Engineer: The target is a Cro/CI family transcriptional regulator from Burkholderiales, possibly one domain of it: MTPQEALLKAIGIVGSQTRLAREIGNGITQAHVHYWLTQAPVVPAEHCPTIEYIVKREVRCEQLNPRVNWWVLRA

The starting binder is a nanobody, numbered sequentially along its chain: QVQLQESGGGLVQAGGSLRLSCAASGTISSTDLMGWYRQAPGKEREFVATITYSGTGIYADSVKGRFTISRDNAKNTVYLQMNSLKPEDTAVYYCAVIRNSEDDRTYWGQGTQVTVSS

Predicted complex (target, then binder):
């Protein structure tokens, strides 16, 4: 599963890019989510834990951004 | 604007199979998702499956391995093959198109009832 496919799953679970941005909060807009989907190589690491929480762990930080060593935080 | 028409719902016994269809009118772009959601009485609408334009299916954990989403781009139609149906799959099934463009809209069908009896 690519980071884009993982983000698409998160978008599907919440229903739209706008709803995902609203759930993330902290000034994140639909335009940010759209940029992550279309232009970014991975989802920004700082938002991955919040997205995982929003989707009740059906999408994982490891899938959204494989560039971060998430297992260190999982202990 | 996208209009969606579902078909294929009905009553089926547990362990059975059903195939849902959804025809879309209007323009579906290569970045849009087509998919299925469901809502049981007294519950929130939940994600079932979506499919990318290239044909990659994305599934909720609860249906993975039992349901298969597919699409026919020439007909602007998405299908949901539901196998090994359980009573807990009983719901109204909604077709959806999720715009993944700057115009972020989600379009919904009217829904089709699926009832799985024991």
């Amino acid at each position: 599963m690519t980071p884009q496919e993982a983000l698409l799953k998160a978008i599907g679970i919440v229903g739209s890019q706008t709803r995902l941005a609203r759930e993330i909060g902290n000034g994140i807009t639909q335009a940010h989510v759209h940029y992550w989907l279309t232009q970014a190589p991975v989802v920004p690491a700082e938002h991955c834990p919040t997205i995982e929480y929003i989707v009740k762990r059906e999408v994982r930080c490891e899938q959204l951004n494989p560039r971060v060593n998430w297992w260190v935080l999982r202990a | 604007q996208v209009q969606l028409q579902e078909s294929g719902g009905g009553l089926v016994q547990a362990g059975g199979s059903l195939r849902l269809s959804c025809a879309a009118s209007g323009t579906i772009s290569s970045t849009d998702l087509m998919g299925w959601y469901r809502q049981a009485p007294g519950k929130e609408r939940e994600f079932v499956a979506t499919i990318t334009y290239s044909g990659t299916g994305i599934y909720a954990d609860s249906v993975k391995g039992r349901f298969t989403i597919s699409r026919d781009n020439a007909k602007n139609t998405v299908y949901l093959q539901m196998n090994s149906l359980k009573p807990e799959d009983t719901a109204v099934y909604y077709c959806a198109v999720i715009r993944n463009s700057e115009d972020d809209r989600t379009y919904w069908g009217q829904g089709t009832q699926v009832t799985v009896s024991s």

How does it sit?

Analyst: Every structure and outcome here is predicted, and none is measured. The binder's Leu33 in CDR1, Thr56 and Ile58 in CDR2, and framework Tyr37 and Phe47 line a target helix bearing Glu5, Leu8, Lys9, Gly12 and Ile13. Framework Asp61 forms a salt bridge with that lysine. In CDR3, Asn100, Asp104 and Thr106 hydrogen-bond to the target's Gln17, Thr18 and Gly15, respectively.

Engineer: True or false: relative to the start, I58R would favor binding.

Analyst: False; it is predicted to disfavor binding strongly. Ile58 rests against the target's Leu8 and Lys9, and with arginine no reliable placement emerges. A positive charge probably suits neither neighbor.

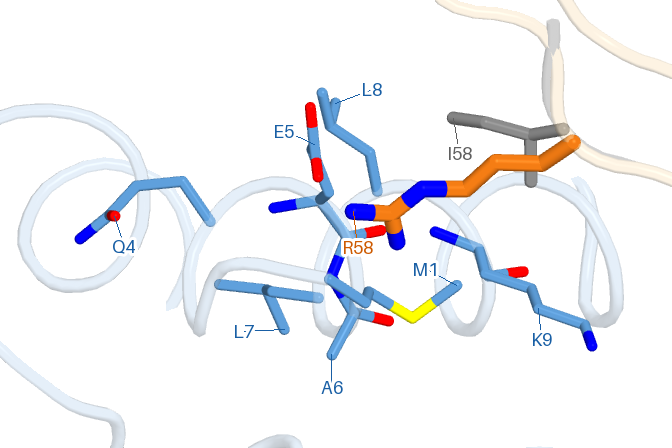
I58R laid onto the earlier pose, with the old side chain gray, the new one orange, and target residues including Leu8 and Lys9 blue. Throughout, dashed lines are the polar contacts of just the one model drawn; the description keeps to bonds found in a majority of the models.

Engineer: Is the E102H mutant a poorer binder than the current lead?

Analyst: No, it is predicted to be about equivalent. Glu102 in CDR3 only grazes the target's Gln30, and histidine finds no lasting contact, so little seems at stake.

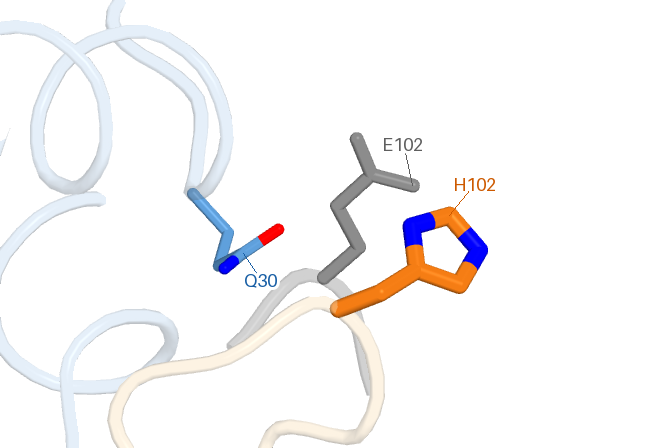
E102H with the target's Gln30.

Engineer: With D104H, does the binder become less sticky?

Analyst: Yes, far less sticky in the prediction. Asp104 hydrogen-bonds to the backbone and side chain of target Thr18 and touches Gln30. The mutant's pose is uncertain, perhaps because a bulky ring cannot replace that small carboxylate.

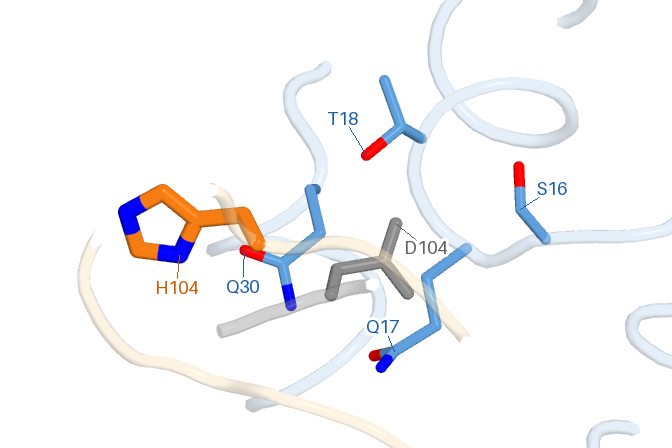
D104H with the target's Gln17, Thr18 and Gln30.

Engineer: Is E102I bad news for binding?

Analyst: Neither good nor bad, as modelled. Isoleucine trades a glancing touch on target Gln30 for packing against Ala31, without evident benefit.

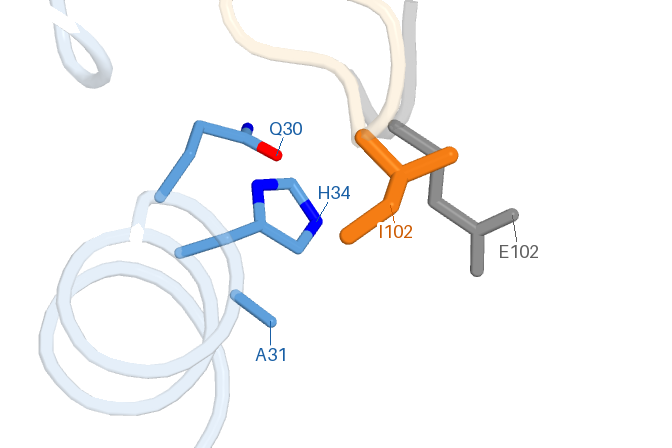
E102I with the target's Gln30, Ala31 and His34.

Engineer: Is I98Y better, worse or the same as the current lead?

Analyst: Far worse, by prediction. Ile98 in CDR3 skims the target's Gly12 and Gly15, while the mutant has no dependable pose. There may be too little room for a ring against the backbone there.

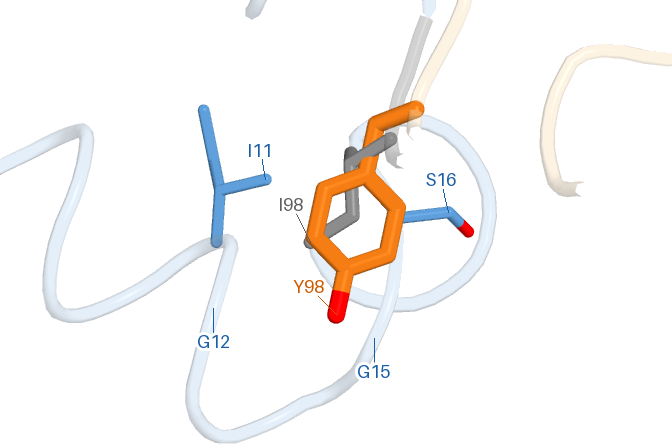
I98Y laid onto the earlier pose, with the target's Gly12 and Gly15.

Engineer: Tell me whether Y59W affects binding.

Analyst: It seems to: predicted binding weakens. Either ring at this CDR2 position only brushes target Lys9, so the contacts don't explain the loss.

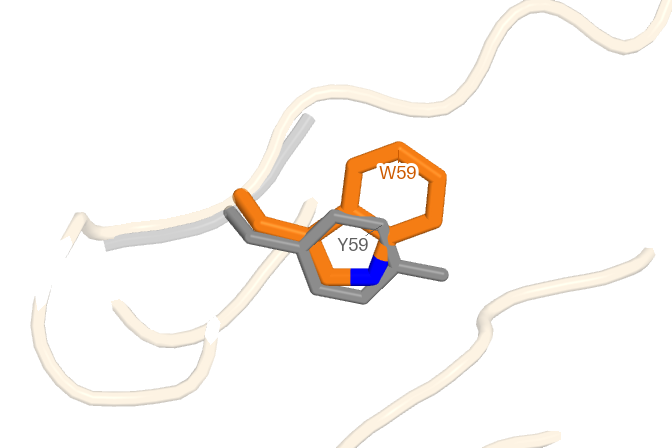
Y59W, with no target residue near enough to draw.

Engineer: True or false: I58T would favor binding.

Analyst: False; it is expected to disfavor binding. Threonine still meets target Lys9 but loses Leu8. The binder's Asp61 also loses its salt bridge and its packing against target Glu58, though Ile98 settles against target Gly15. A smaller, polar residue probably covers the leucine poorly.

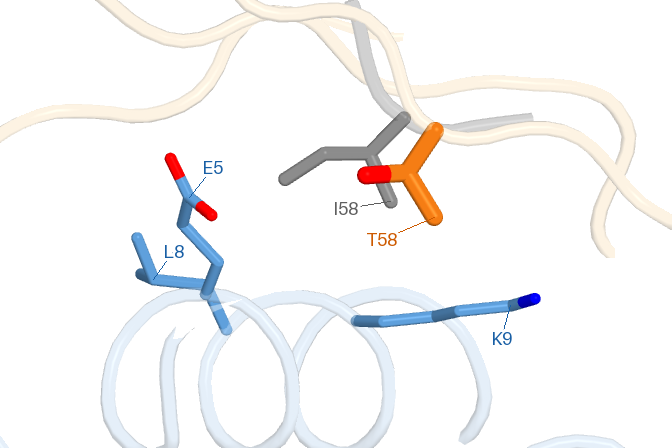
I58T with the target's Glu5, Leu8 and Lys9.

Engineer: Is the T56D mutant a poorer binder?

Analyst: Yes, poorer in the prediction. Threonine lies against target Glu5, whereas aspartate brings a like charge near it and likely repels it. The binder's Asp61 also loses its backbone hydrogen bond and packing with target Glu58.

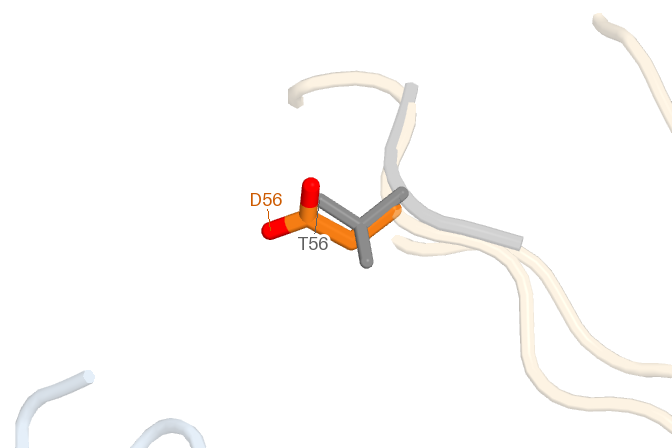
T56D, with the old binder laid onto the new pose and no target residue near enough to draw.

Engineer: Does S101A make the binder less sticky?

Analyst: No, it is predicted to be stickier, and this mutant becomes the current lead. Ser101 in CDR3 hardly reaches the target's Gln30 and His34, while Ala101 hydrogen-bonds to Gln30 through its backbone. Since the methyl group makes no such bond, it may help by shaping the loop.

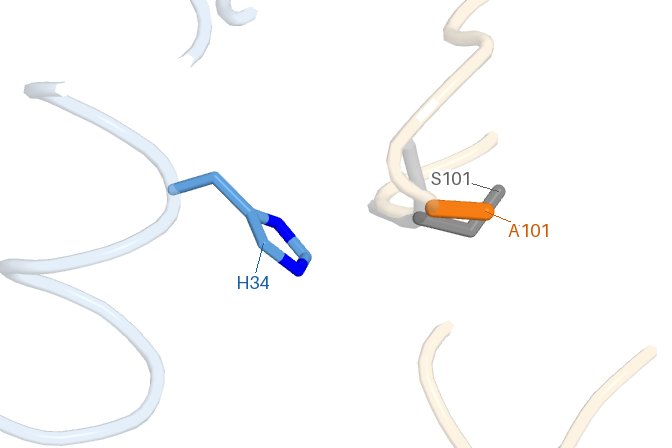
S101A with the target's His34.

Engineer: On that background, is L33E bad news?

Analyst: Yes, very bad news for predicted binding. Leu33 sits against target Leu8, and with glutamate the pose becomes doubtful. Burying a charge against a hydrocarbon side chain is probably costly.

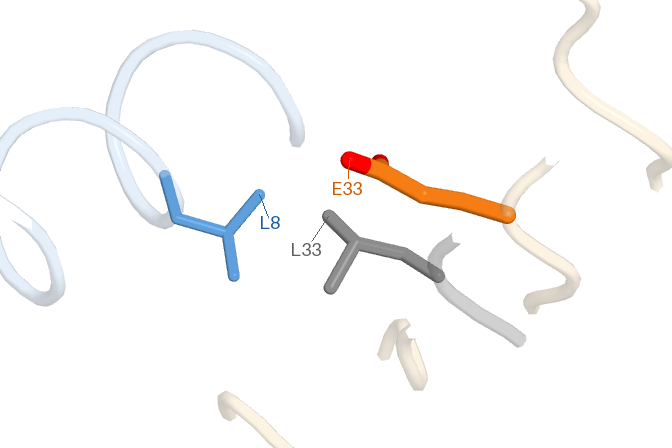
L33E with the target's Leu8.

Engineer: Is D104E better, worse or the same?

Analyst: Far worse, as computed. Glutamate keeps the contacts with target Thr18 and Gln30 and adds hydrogen bonds to Gln17, but the binder's Asn100 loses its own bond to Gln17. The extra length may disturb the loop. Keeping the charge and adding contacts does not guarantee improvement.

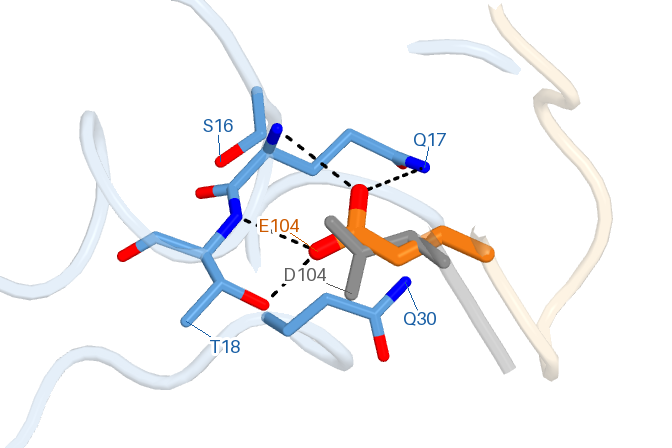
D104E with the target's Gln17, Thr18 and Gln30.

Engineer: Tell me whether I58F affects binding.

Analyst: It seems to: predicted binding improves, and I58F joins S101A in the current lead. Phenylalanine keeps the target's Leu8 and Lys9 and extends to Met1 and Glu5. Elsewhere, the binder's Ile98 gains packing against target Gly15, and Asp61 loses its salt bridge. Broader coverage of the helix plausibly outweighs that loss.

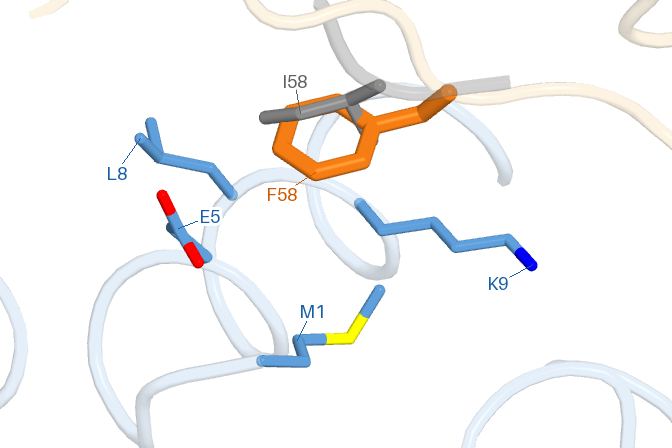
I58F with the target's Met1, Glu5, Leu8 and Lys9.

Engineer: True or false: N100L would favor binding.

Analyst: True, by prediction, and it is carried forward too. Asparagine hydrogen-bonds to target Gln17 and touches Leu37. Leucine nestles against both, and its backbone bonds to target His34. The binder's Asp104 picks up a bond to Gln17, while Ile98 loses its packing with Gly15. A nonpolar side chain may suit Leu37 better while the aspartate satisfies the glutamine.

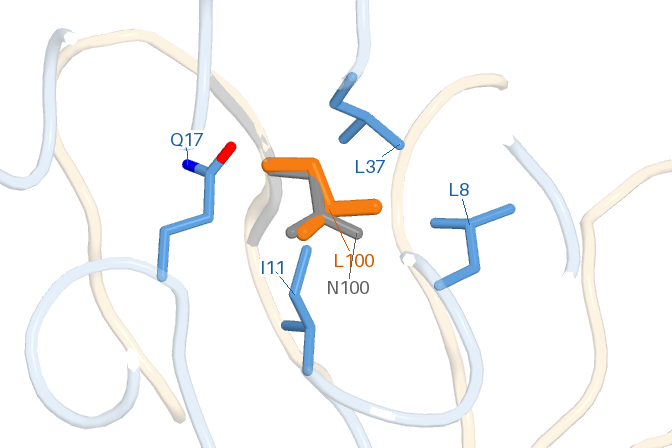
N100L with the target's Leu8, Ile11, Gln17 and Leu37.

Engineer: Is the L33R mutant a poorer binder than the current lead?

Analyst: Yes, it is predicted to be far poorer. Arginine still lies against target Leu8, so lost contact isn't the explanation. Together with L33E, this suggests the site tolerates neither charge.

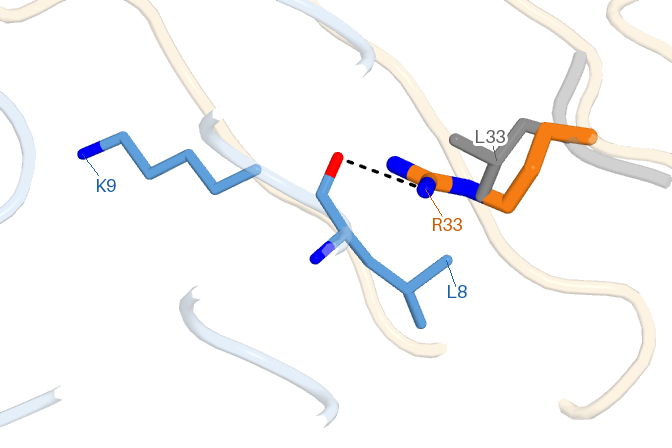
L33R with the target's Leu8 and Lys9.

Engineer: With D104R, does the binder become less sticky?

Analyst: Yes, much less sticky, as modelled. Aspartate bonds to the backbones and side chains of target Gln17 and Thr18. Arginine abandons them for Gln30 and His34, although the backbone of binder Leu100 gains a bond to Gln17. Gln17 and Thr18 begin a helix, where exposed backbone amides probably prefer a short, negative partner.

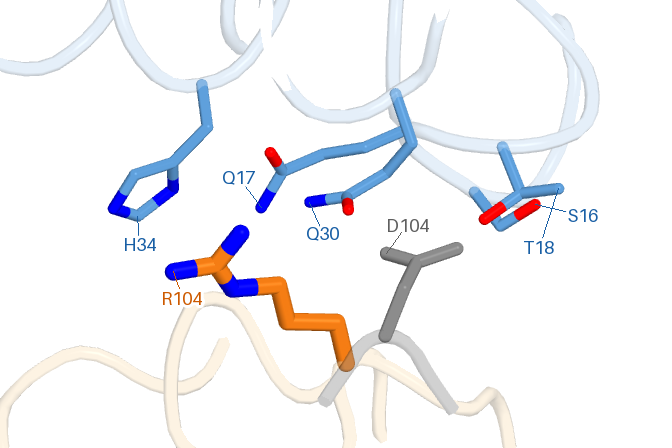
D104R with the target's Gln17, Thr18, Gln30 and His34.

Engineer: Is E102D bad news for binding?

Analyst: No, predicted binding is about the same, so the current lead stands. Glu102 by now bonds to target Gln30 through its backbone. Aspartate keeps that and adds a hydrogen bond to target His34, with no clear gain.

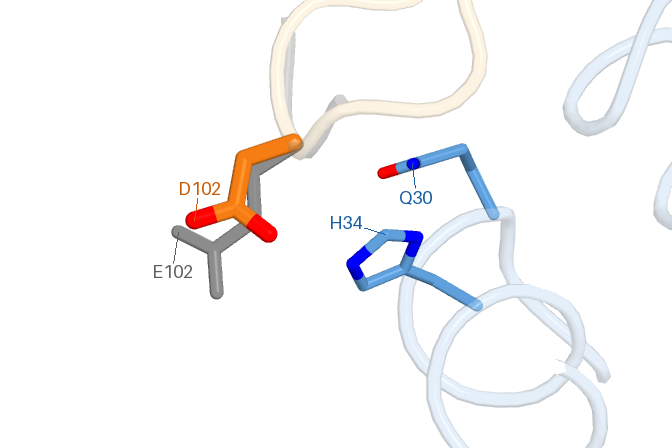
E102D with the target's Gln30 and His34.

Engineer: Which design comes out best overall?

Analyst: S101A+I58F+N100L, predicted to bind far better than the start, with a confidently modelled interface: QVQLQESGGGLVQAGGSLRLSCAASGTISSTDLMGWYRQAPGKEREFVATITYSGTGFYADSVKGRFTISRDNAKNTVYLQMNSLKPEDTAVYYCAVIRLAEDDRTYWGQGTQVTVSS

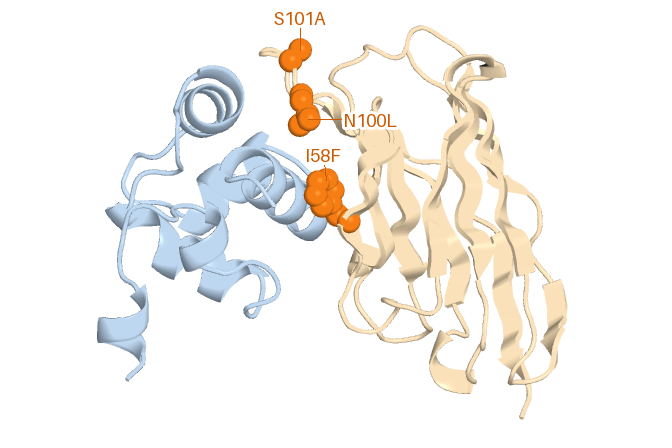
The whole final complex, target pale blue and binder pale orange, with the side chains of S101A+I58F+N100L as orange spheres.

Engineer: What does this target want from a binder?

Analyst: The predictions favor nonpolar cover around target Leu8, with leucine at binder position 33 and phenylalanine at 58. The binder's Tyr37, Phe47 and Thr106 also hold the target's Gly12 to Gly15 stretch, though no mutant tests them.

In CDR3, they favor aspartate at 104 against target Gln17 and Thr18, leucine at 100 beside target Leu37, and alanine at 101, whose backbone bonds to Gln17 in the final design. Position 102 tolerates every replacement tried.

They argue against charge at 33, arginine or threonine at 58, aspartate at 56 near target Glu5, and bulkier residues at 59 or 98. They also disfavor every replacement tried for Asp104, even glutamate.